# Substitutions in a minibinder against a family 4 glycosyltransferase

The target, a glycosyltransferase family 4 protein: MKINIVVGPFYPIPPVRGLAVEKRQYAMALEYAKAGHDVTVISRRFSDFPSRETKDGVKHIRVPSFDPPKPGLKYRLMDVLYSIRVGFHMPKADVTVTNSVSAPLILPLRKAGKIAVSVGRYPKGQMALYRRAARLHAASRYIADAVIEQSPGVASKVHVVNNAISHDFAQAIETERGPREREIAYLGRISREKGIDILLKAFVALAPRFPDWRLTLIGPWEIARGGDGDDYLAELKALTAGVEDRVRFAGPIYDGRDIISHLRKADIFVYPSIAEKGEAFGVAPVEAMACGCALILSALKCFEDFVQSEENGLVFDHRRDADTNLASALERLMQDAALRERLGLAAMETARRFTPARIAEAMLMDFQRLAGHGAT

The starting minibinder, 67 residues long: SNDDDSPGSRNYDEDSDPDFTKESDDPEKHKKVEEGANQVDALAAKYGLSEAARAAGDMLLLMRYYF

Structure prediction before any mutation:
């Protein structure tokens, strides 16, 4: 079938610069092309990238756009102008995939075919406007339920399709779990909503009884990189008084293979996020699952798509007595190597559901239903 | 240092949302947006509005409630 992928106005494809969304969109485009579909990615013009080319089985159409301004009205007007230009240059397709705010409202249906909107963040009520779309693909059941609650008129269009992990992490699943160090890992921004203070307080309480365990926090703290800054980092370091030599703030690691190397050495992974509306799925937890970590997660509903407590990870109640509840779960894993191994192996098996190939297969099955070629 | 944004690079920005600057988690606002969308659909059916006219109505609702 013919598939258009409409990327947002501000970042290029291939995603030599960009956000996680552009990387996911391009990874799916490559999978659809590998499956034999006629895939066109419509994206911004950038640097010396040709306005039209075919690369790795994917057709590219690049339209004039803008560098990202600060969020506000100018940002929205640029998205509208870009979406109009996309409509002019886009080819006819059976399905058009987009996550842009204006594109679902503007793109001509005679060219777009069936519009599928990706909903990768907690909705803000705007989904009621997207009734021209044939599908709203929610990243988790939690996001799907929020769309239906806010916008009941589009409820029949809401389907769950989870985010994929990268190809490198998908390959890591196929490597034997291997020996582990007595290390606890966290991967993500160093920001208040990630509940890192909860993790540090839990570790510090246990540290005298478990002298051979270490904690490594991988991610940025600079405000420019999405952290909560040096003042927050100083608050966190003050919590480690007396055990500073066992807690490492590693900073960001950008190379996926280096992240895999770290996570494959860690026996426990903790993701203590308290961001009730800030987490849409939880890619970092699934990345740790792919690497064979024994997981501890907070009780955020978006994690229910992949974790079942006691079966493939542990869940702690973050809404009351969070420090004590996390410490209890952490103590259970620190004391029990057989439990860590069992949960780590079950986590790797679970991660197989979230490979690029598996998620692309689910998307393509839904596109075929939308295109109606099997229906009369 | 060298911030690598290549296709294999890890991003840490997944939960930022630059698309909306107004508070949007108000059930009464969500109801008004849906009512507005139904009104655009009803006018389109009654008067045979073009696709462009429907899009303009939807964009006015988006701008009113979200920007």
């Amino acid at each position: 079938m013919k598939i258009n992928i409409v990327v947002g106005p501000f970042y290029p494809i291939p995603p030599v610069r960009g956000l996680a969304v552009e990387k996911r969109q391009y990874a799916m485009a490559l999978e659809y092309a590998k499956a034999g579909h006629d895939v066109t990615v419509i994206s911004r013009r950038f640097s010396d990238f040709p306005s039209r080319e075919t690369k790795d089985g994917v057709k590219h159409i690049r339209v004039p756009s803008f560098d990202p301004p600060k969020p506000g009205l100018k940002y929205r007007l640029m998205d509208v102008l870009y979406s109009i230009r996309v409509g002019f240059h886009m080819p006819k397709a059976d399905v058009t995939v987009t996550n842009s705010v204006s594109a679902p409202l503007i793109l001509p249906l005679r060219k777009a075919g069936k519009i599928a909107v990706s909903v990768g963040r907690y909705p803000k009520g705007q989904m009621a406007l997207y009734r021209r779309a044939a599908r709203l693909h929610a990243a988790s059941r939690y996001i799907a339920d929020a769309v239906i609650e806010q916008s009941p008129g589009v409820a029949s269009k809401v389907h769950v399709v989870n985010n994929a992990i990268s190809h490198d992490f998908a390959q890591a699943i196929e490597t034997e779990r291997g020996p582990r160090e007595r290390e606890i890992a966290y991967l993500g921004r160093i920001s208040r909503e990630k509940g890192i203070d909860i993790l540090l307080k839990a570790f510090v309480a246990l540290a005298p009884r478990f002298p051979d365990w270490r904690l490594t926090l991988i991610g940025p703290w600079e405000i420019a990189r999405g952290g909560d800054g040096d003042d927050y980092l100083a608050e966190l370091k003050a919590l480690t008084a007396g055990v500073e030599d066992r807690v490492r703030f590693a900073g960001p690691i950008y190379d996926g293979r280096d992240i895999i190397s770290h996570l494959r050495k860690a026996d426990i992974f903790v993701y203590p996020s308290i961001a009730e509306k800030g987490e849409a799925f939880g890619v970092a937890p699934v990345e740790a699952m792919a690497c064979g970590c024994a997981l501890i997660l907070s009780a955020l509903k978006c994690f229910e798509d992949f974790v079942q407590s006691e079966e493939n990870g542990l869940v702690f109640d973050h809404r009351r007595d969070a420090d004590t509840n996390l410490a209890s779960a952490l103590e259970r894993l620190m004391q029990d190597a057989a439990l860590r191994e069992r949960l780590g192996l079950a986590a790797m098996e679970t991660a197989r559901r979230f490979t690029p190939a598996r998620i692309a297969e689910a998307m393509l099955m839904d596109f075929q239903r939308l295109a109606g070629h099997g229906a009369t | 240092s060298n911030d690598d944004d290549s296709p294999g690079s890890r991003n840490y920005d997944e939960d930022s949302d630059p698309d909306f600057t107004k508070e949007s988690d108000d059930p009464e606002k969500h109801k008004k947006v849906e009512e507005g969308a139904n009104q655009v659909d009803a006018l389109a059916a009654k008067y045979g509005l073009s696709e462009a006219a429907r899009a303009a109505g939807d964009m006015l609702l988006l701008m009113r409630y979200y920007f």

The binder has a long N-terminal loop followed by two helices. The loop runs across target residues P15 to K23, a patch including L187 and Y254, and the region around Y75, R121 and K124. The helices lie against a target surface that mixes hydrophobic L105 and L129 with basic R131 and R132.

All structures and changes in binding described here are computed, and none has been checked by measurement. Each round alters the incumbent, the best design so far, and is compared with it.

## Round 1

What does E51V, in the binder's second helix, do to binding?

Prediction: The variant is predicted to bind more weakly. Binder E51 forms a salt bridge with target R132 and a hydrogen bond to the backbone of target L109. Valine can make neither and only grazes R132, which probably explains the loss. The starting design remains the incumbent.

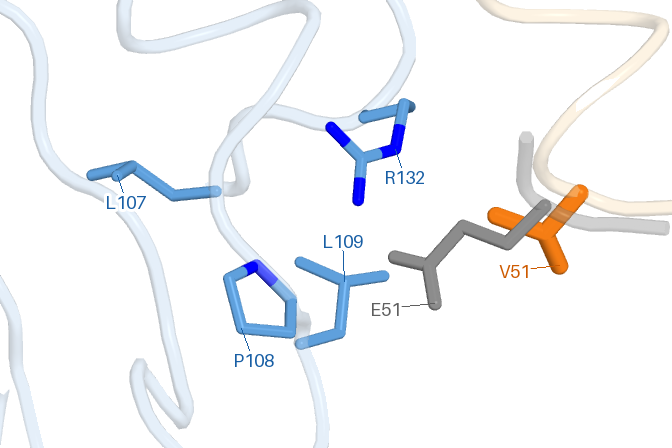
E51V, with the old side chain in gray, the new one in orange, and target residues including L109 and R132 in blue. The close-ups each come from a single predicted structure, whose polar contacts are dashed; the text goes by what most predictions agree on, which may be fewer bonds.

## Round 2

How does D4P/S24D, in the long loop, compare?

Prediction: The pair is predicted to improve binding. Binder D4 only brushes target Y254, whereas proline rests against both Y254 and R225 and may also stiffen the loop. Binder N2 and S9 gain contacts with Y254 too. At binder position 24, aspartate gives up serine's packing on target K124. The contacts suggest that proline helps, but neither substitution is tested alone. Both are carried forward.

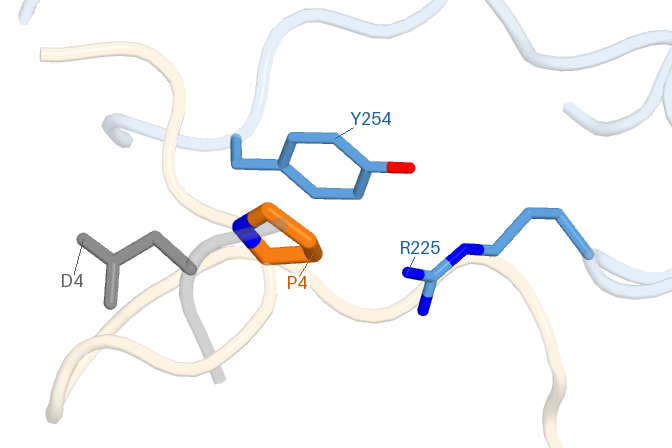
D4P beside target R225 and Y254.

## Round 3

What follows from D25F/D41R, in the loop and first helix?

Prediction: The variant is far less likely to bind, by the model. In the incumbent, binder D25 pairs with target K277, and binder D41 with target R131. Removing both acids and putting an arginine near R131 plausibly spoils the charge match. The variant cannot be placed reliably on the target, however, so its contacts are unknown, as is each substitution's share of the loss. The incumbent stays.

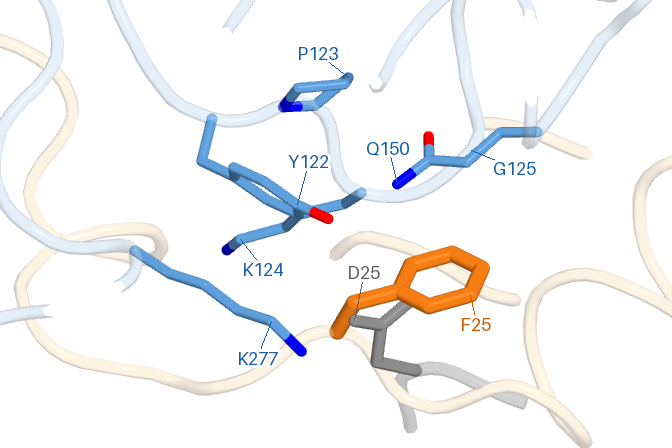
D25F with target residues including K124, Q150 and K277.

## Round 4

How does the binder fare with D58Y in its second helix?

Prediction: It is predicted to bind more tightly. Binder D58 touches target L105 and forms a salt bridge with R131. Tyrosine gives up that bridge but lies against target L105, L129 and R131, while binder E34 and N38 pick up polar contacts with the arginine. A ring probably suits this partly hydrophobic surface, especially when other residues can satisfy the charge. D58Y joins the incumbent.

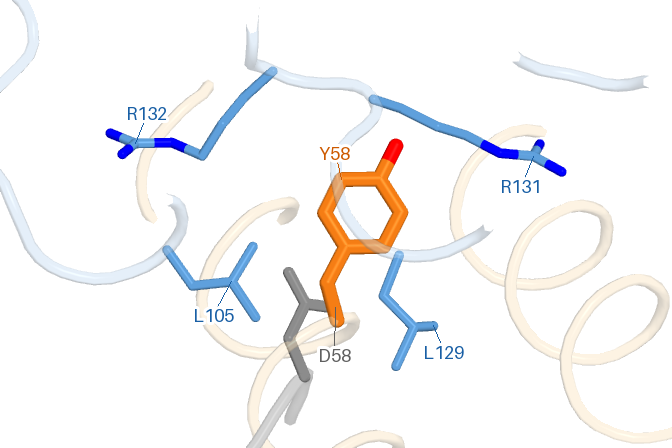
D58Y among target L105, L129, R131 and R132.

## Round 5

What is the effect of S1H at the binder's N-terminus?

Prediction: Predicted binding is essentially unchanged. Serine only skims target D255, and histidine stays similarly loose near D255 and D258. The end of the chain seems to contribute little with either side chain, and S1 is retained.

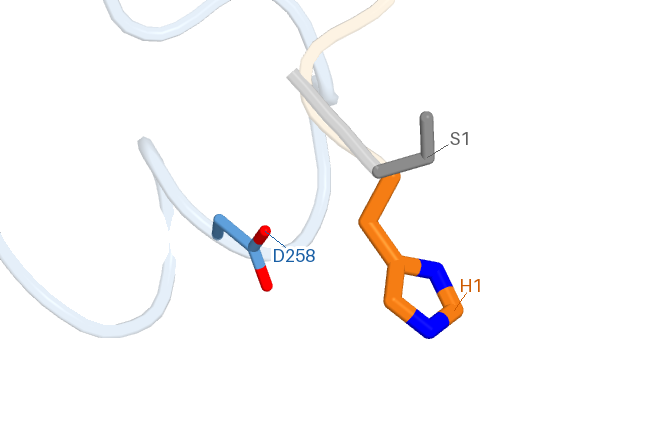
S1H near target D258.

## Round 6

What happens with A37L in the first helix?

Prediction: The result is a large predicted loss. Binder A37 sits against target R131, and leucine reaches A128 and L129 as well. Farther away, however, the loop's contacts rearrange: some form, but binder P18 leaves target P71, and binder F20 leaves target V101 and Q126. The extra bulk may change how the whole binder sits. Alanine stays.

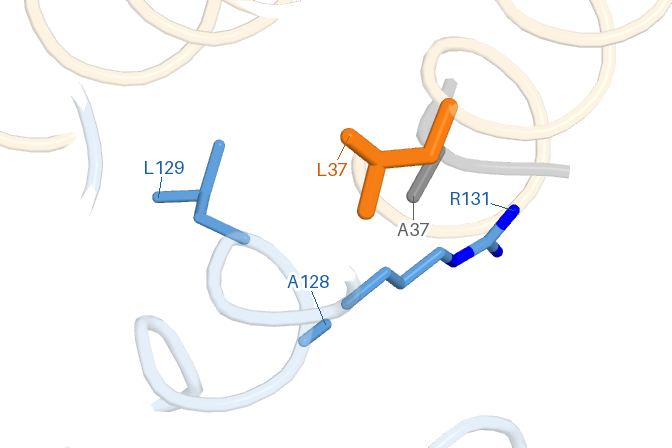
A37L with target A128, L129 and R131.

## Round 7

How does A37F/Y58W, with a substitution in each helix, rank?

Prediction: It scores far below the incumbent. Binder F37 contacts target L129 and R131, while W58 lies on target R131 and R132, abandoning the leucines that tyrosine covers. Binder P18 and F20 again lose contacts, and binder D25 loses its salt bridge to target K277. The resemblance to round 6 suggests crowding at position 37, though tryptophan may also contribute. Neither substitution is kept.

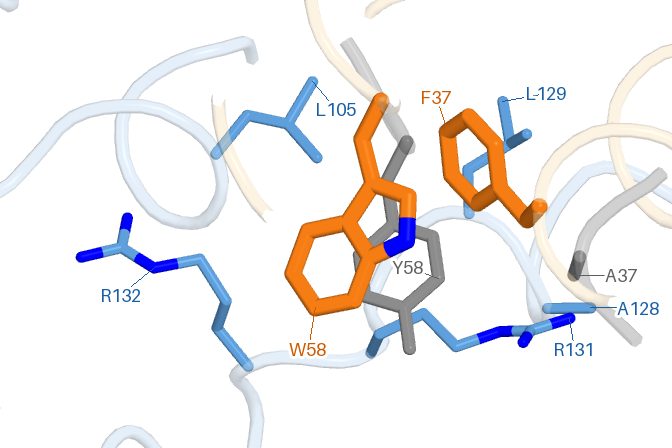
A37F/Y58W with target L105, A128, L129, R131 and R132.

## Round 8

What does the loop substitution D13M do?

Prediction: The variant scores level with the incumbent. Binder D13 lies at the fringe of target L19 and R189. Methionine reaches target R225 and G226, and its backbone hydrogen-bonds to that of target A20. The contacts do not explain why these additions bring no predicted gain. D13 stays.

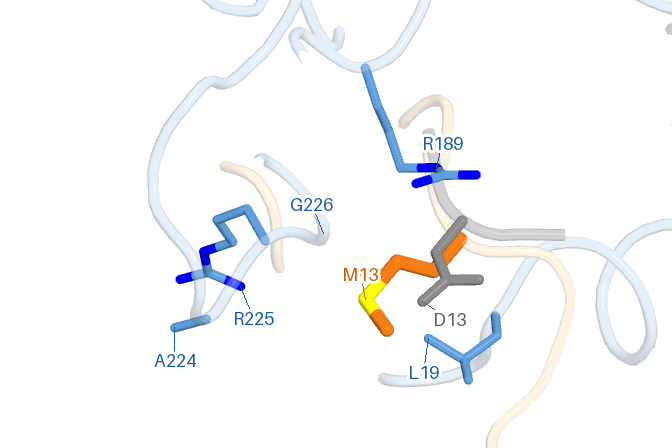
D13M with target residues including L19, R189, R225 and G226.

## Round 9

How does D19F, farther along the loop, affect binding?

Prediction: This is a predicted gain. Binder D19 makes only glancing contact with target R76 and R121. Phenylalanine nestles against target Y75, R76, D79 and V101, and its backbone hydrogen-bonds to R76. The likely benefit is that the ring buries surface an aspartate leaves open, and removing a negative charge near target D79 may also help. D19F is carried forward.

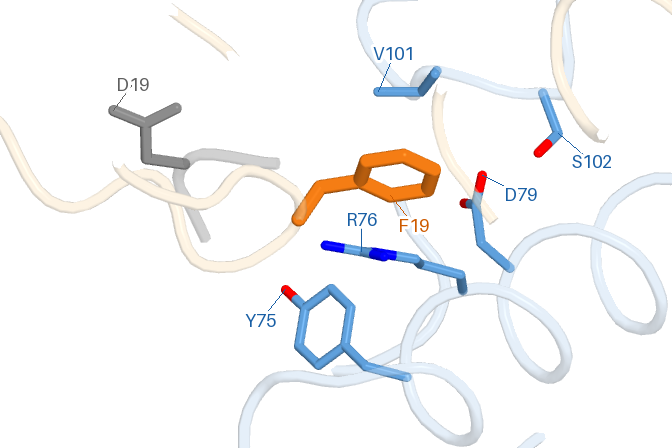
D19F, with the old binder laid onto the new pose, beside target Y75, R76, D79 and V101.

## Round 10

What comes of R10Y/E51D, in the loop and second helix?

Prediction: The variant is about as likely to bind as the incumbent, by the model. Binder R10 lies along target L187, Y254 and I259 and forms a salt bridge with E287. Tyrosine preserves that packing and the backbone hydrogen bond with Y254, adds target F169, and hydrogen-bonds to E287. Binder D51 maintains the salt bridge to target R132. Each replacement appears to do much the same job as the original, and neither is adopted.

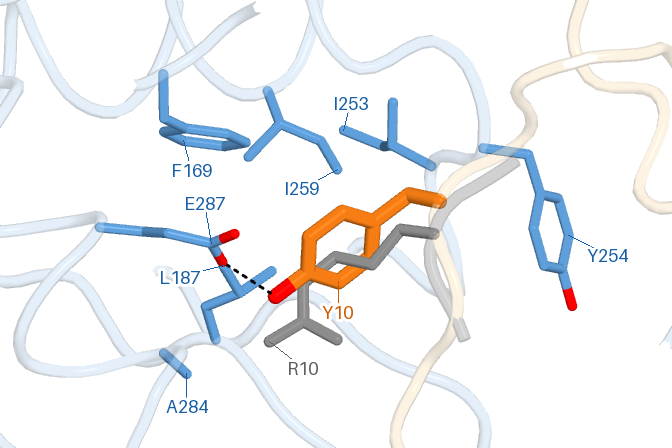
R10Y with target residues including F169, L187, Y254, I259 and E287.

## Round 11

What does E51D do by itself?

Prediction: Predicted binding holds steady. Like glutamate, the shorter aspartate touches target L109 and pairs with R132. Set beside the predicted loss with valine, this suggests that negative charge matters more here than exact length. The incumbent keeps E51.

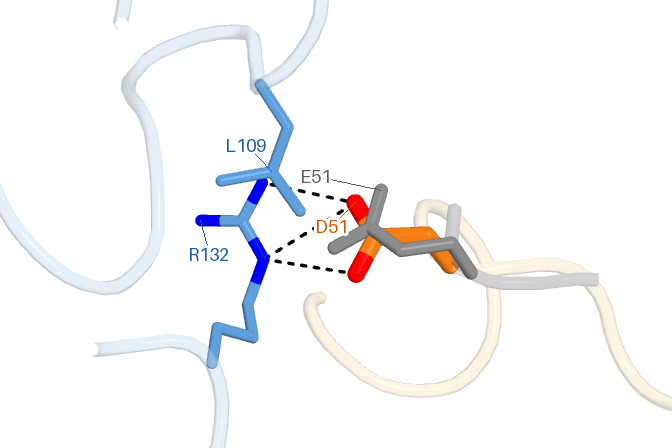
E51D beside target L109 and R132.

## Round 12

How does S9W, in the loop, compare?

Prediction: There is no clear predicted gain or loss. Binder S9 hydrogen-bonds to target K23 and touches Y254, and tryptophan retains only the Y254 contact. Binder D5, G8 and D15 gain contacts while N2 and P4 lose some, so the changes may cancel. Serine stays.

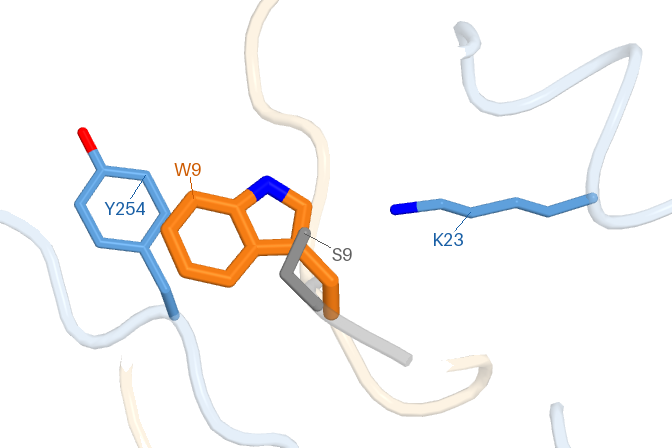
S9W with target K23 and Y254.

## Round 13

What is the effect of the loop pair N2D/R10Y?

Prediction: It scores about the same as the incumbent. Binder N2 hydrogen-bonds to the backbones of target P252 and Y254, whereas D2 keeps the Y254 bond and packs against that residue. Binder Y10 repeats its contacts from round 10, again suggesting that position 10 can do without a positive charge, although R10Y is not tested alone. The incumbent is unchanged.

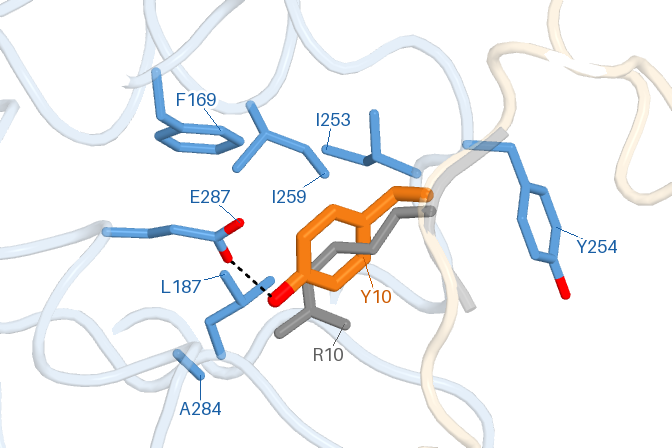
R10Y among target F169, L187, I253, Y254, I259, A284 and E287.

## Round 14

What happens when E14D shortens a loop side chain?

Prediction: Modelled binding is much the same. Binder E14 rests on target A20, while aspartate only brushes target R121 and R189. The backbones of binder D13 and D15 gain hydrogen bonds to those arginines, perhaps making up for the lost packing. E14 is retained.

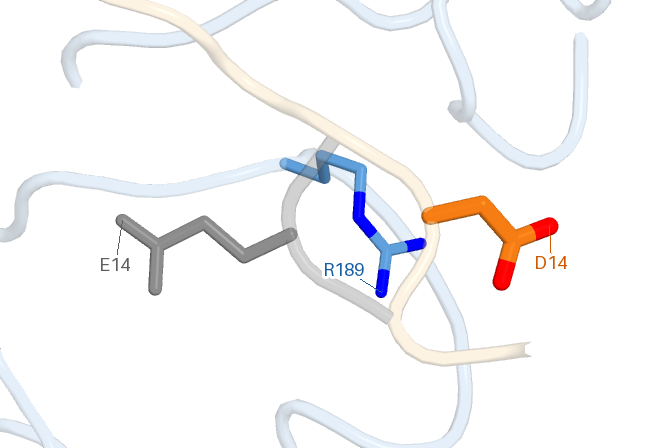
E14D near target R189, with the old binder laid onto the new pose.

## Round 15

How does the binder respond to S6R in the loop?

Prediction: It is predicted to bind about as tightly as before. Binder S6 hardly reaches target P15 and V16, whereas arginine forms a salt bridge with target D255. Binder S9 and E14 lose packing contacts, which may offset the new charge pair. S6 stays.

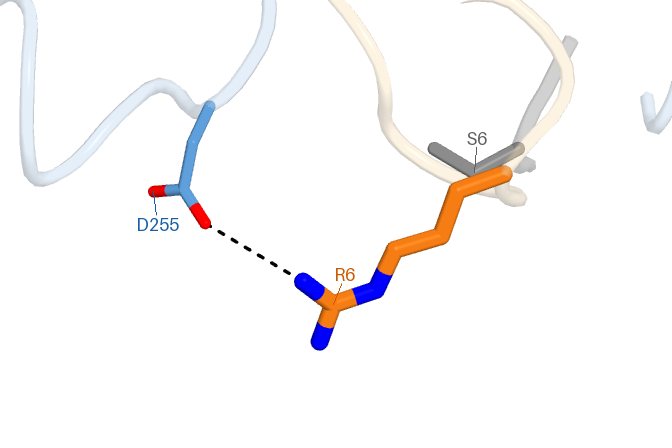
S6R beside target D255.

## Round 16

What does E34N, in the first helix, do to binding?

Prediction: The substitution is neutral, by the model. Binder E34 lies against target A128, S151 and P152, hydrogen-bonds to the G153 backbone, and forms a salt bridge with R131. Asparagine keeps this arrangement but holds R131 through hydrogen bonds, which seem to suffice even though binder A37 and M59 lose some packing. The incumbent stands.

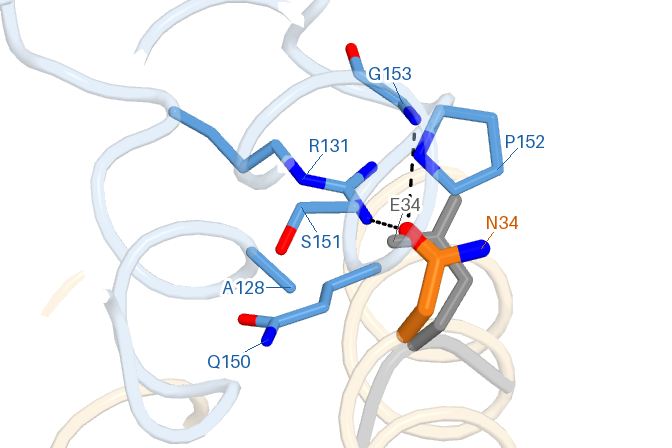
E34N with target residues including A128, R131, S151, P152 and G153.

## The resulting design

The best design overall is the incumbent from round 9, which carries D4P/D19F/S24D/D58Y. It scores far above the starting design, and its interface is modelled with confidence.

Its sequence: SNDPDSPGSRNYDEDSDPFFTKEDDDPEKHKKVEEGANQVDALAAKYGLSEAARAAGYMLLLMRYYF

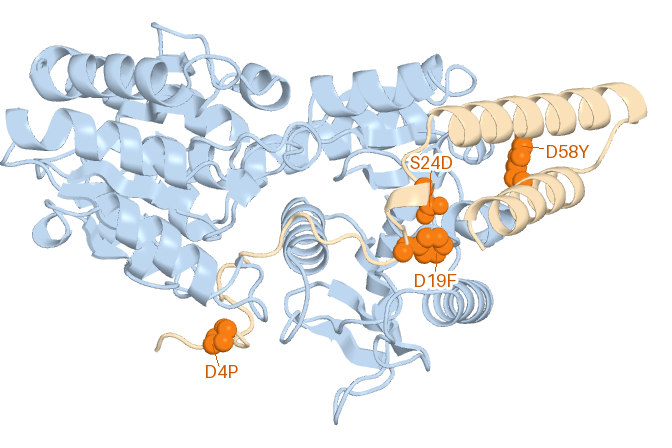
The whole final complex, with the target in pale blue, the binder in pale orange, and side chains that differ from the start as orange spheres.

## What this target wants from a binder

The predictions favor aromatic rings at two binder positions: phenylalanine at 19, against target Y75, R76 and V101, and tyrosine at 58, against target L105 and R131. They also favor binder P4 and D24, judged only as a pair.

In the modelled loop, binder R10 and Y12 cover the target patch around L187 and Y254. Position 10 appears to accept either arginine or tyrosine, each offering a large packing surface and a polar tip for target E287. Binder F20, M59, L62, Y66 and F67 supply further packing, though these residues, like Y12, are never varied.

Near the target's basic residues, the predictions favor acidic or polar partners. Either acid serves at binder position 51, opposite target R132, and glutamate or asparagine serves at 34, opposite target R131.

The predictions argue against valine at 51, against replacing the acids at 25 and 41 together with phenylalanine and arginine, and against bulk at 37, where alanine is preferred. New contacts at binder positions 6 and 13 bring no predicted gain, so a substitution is best judged by what happens across the whole interface.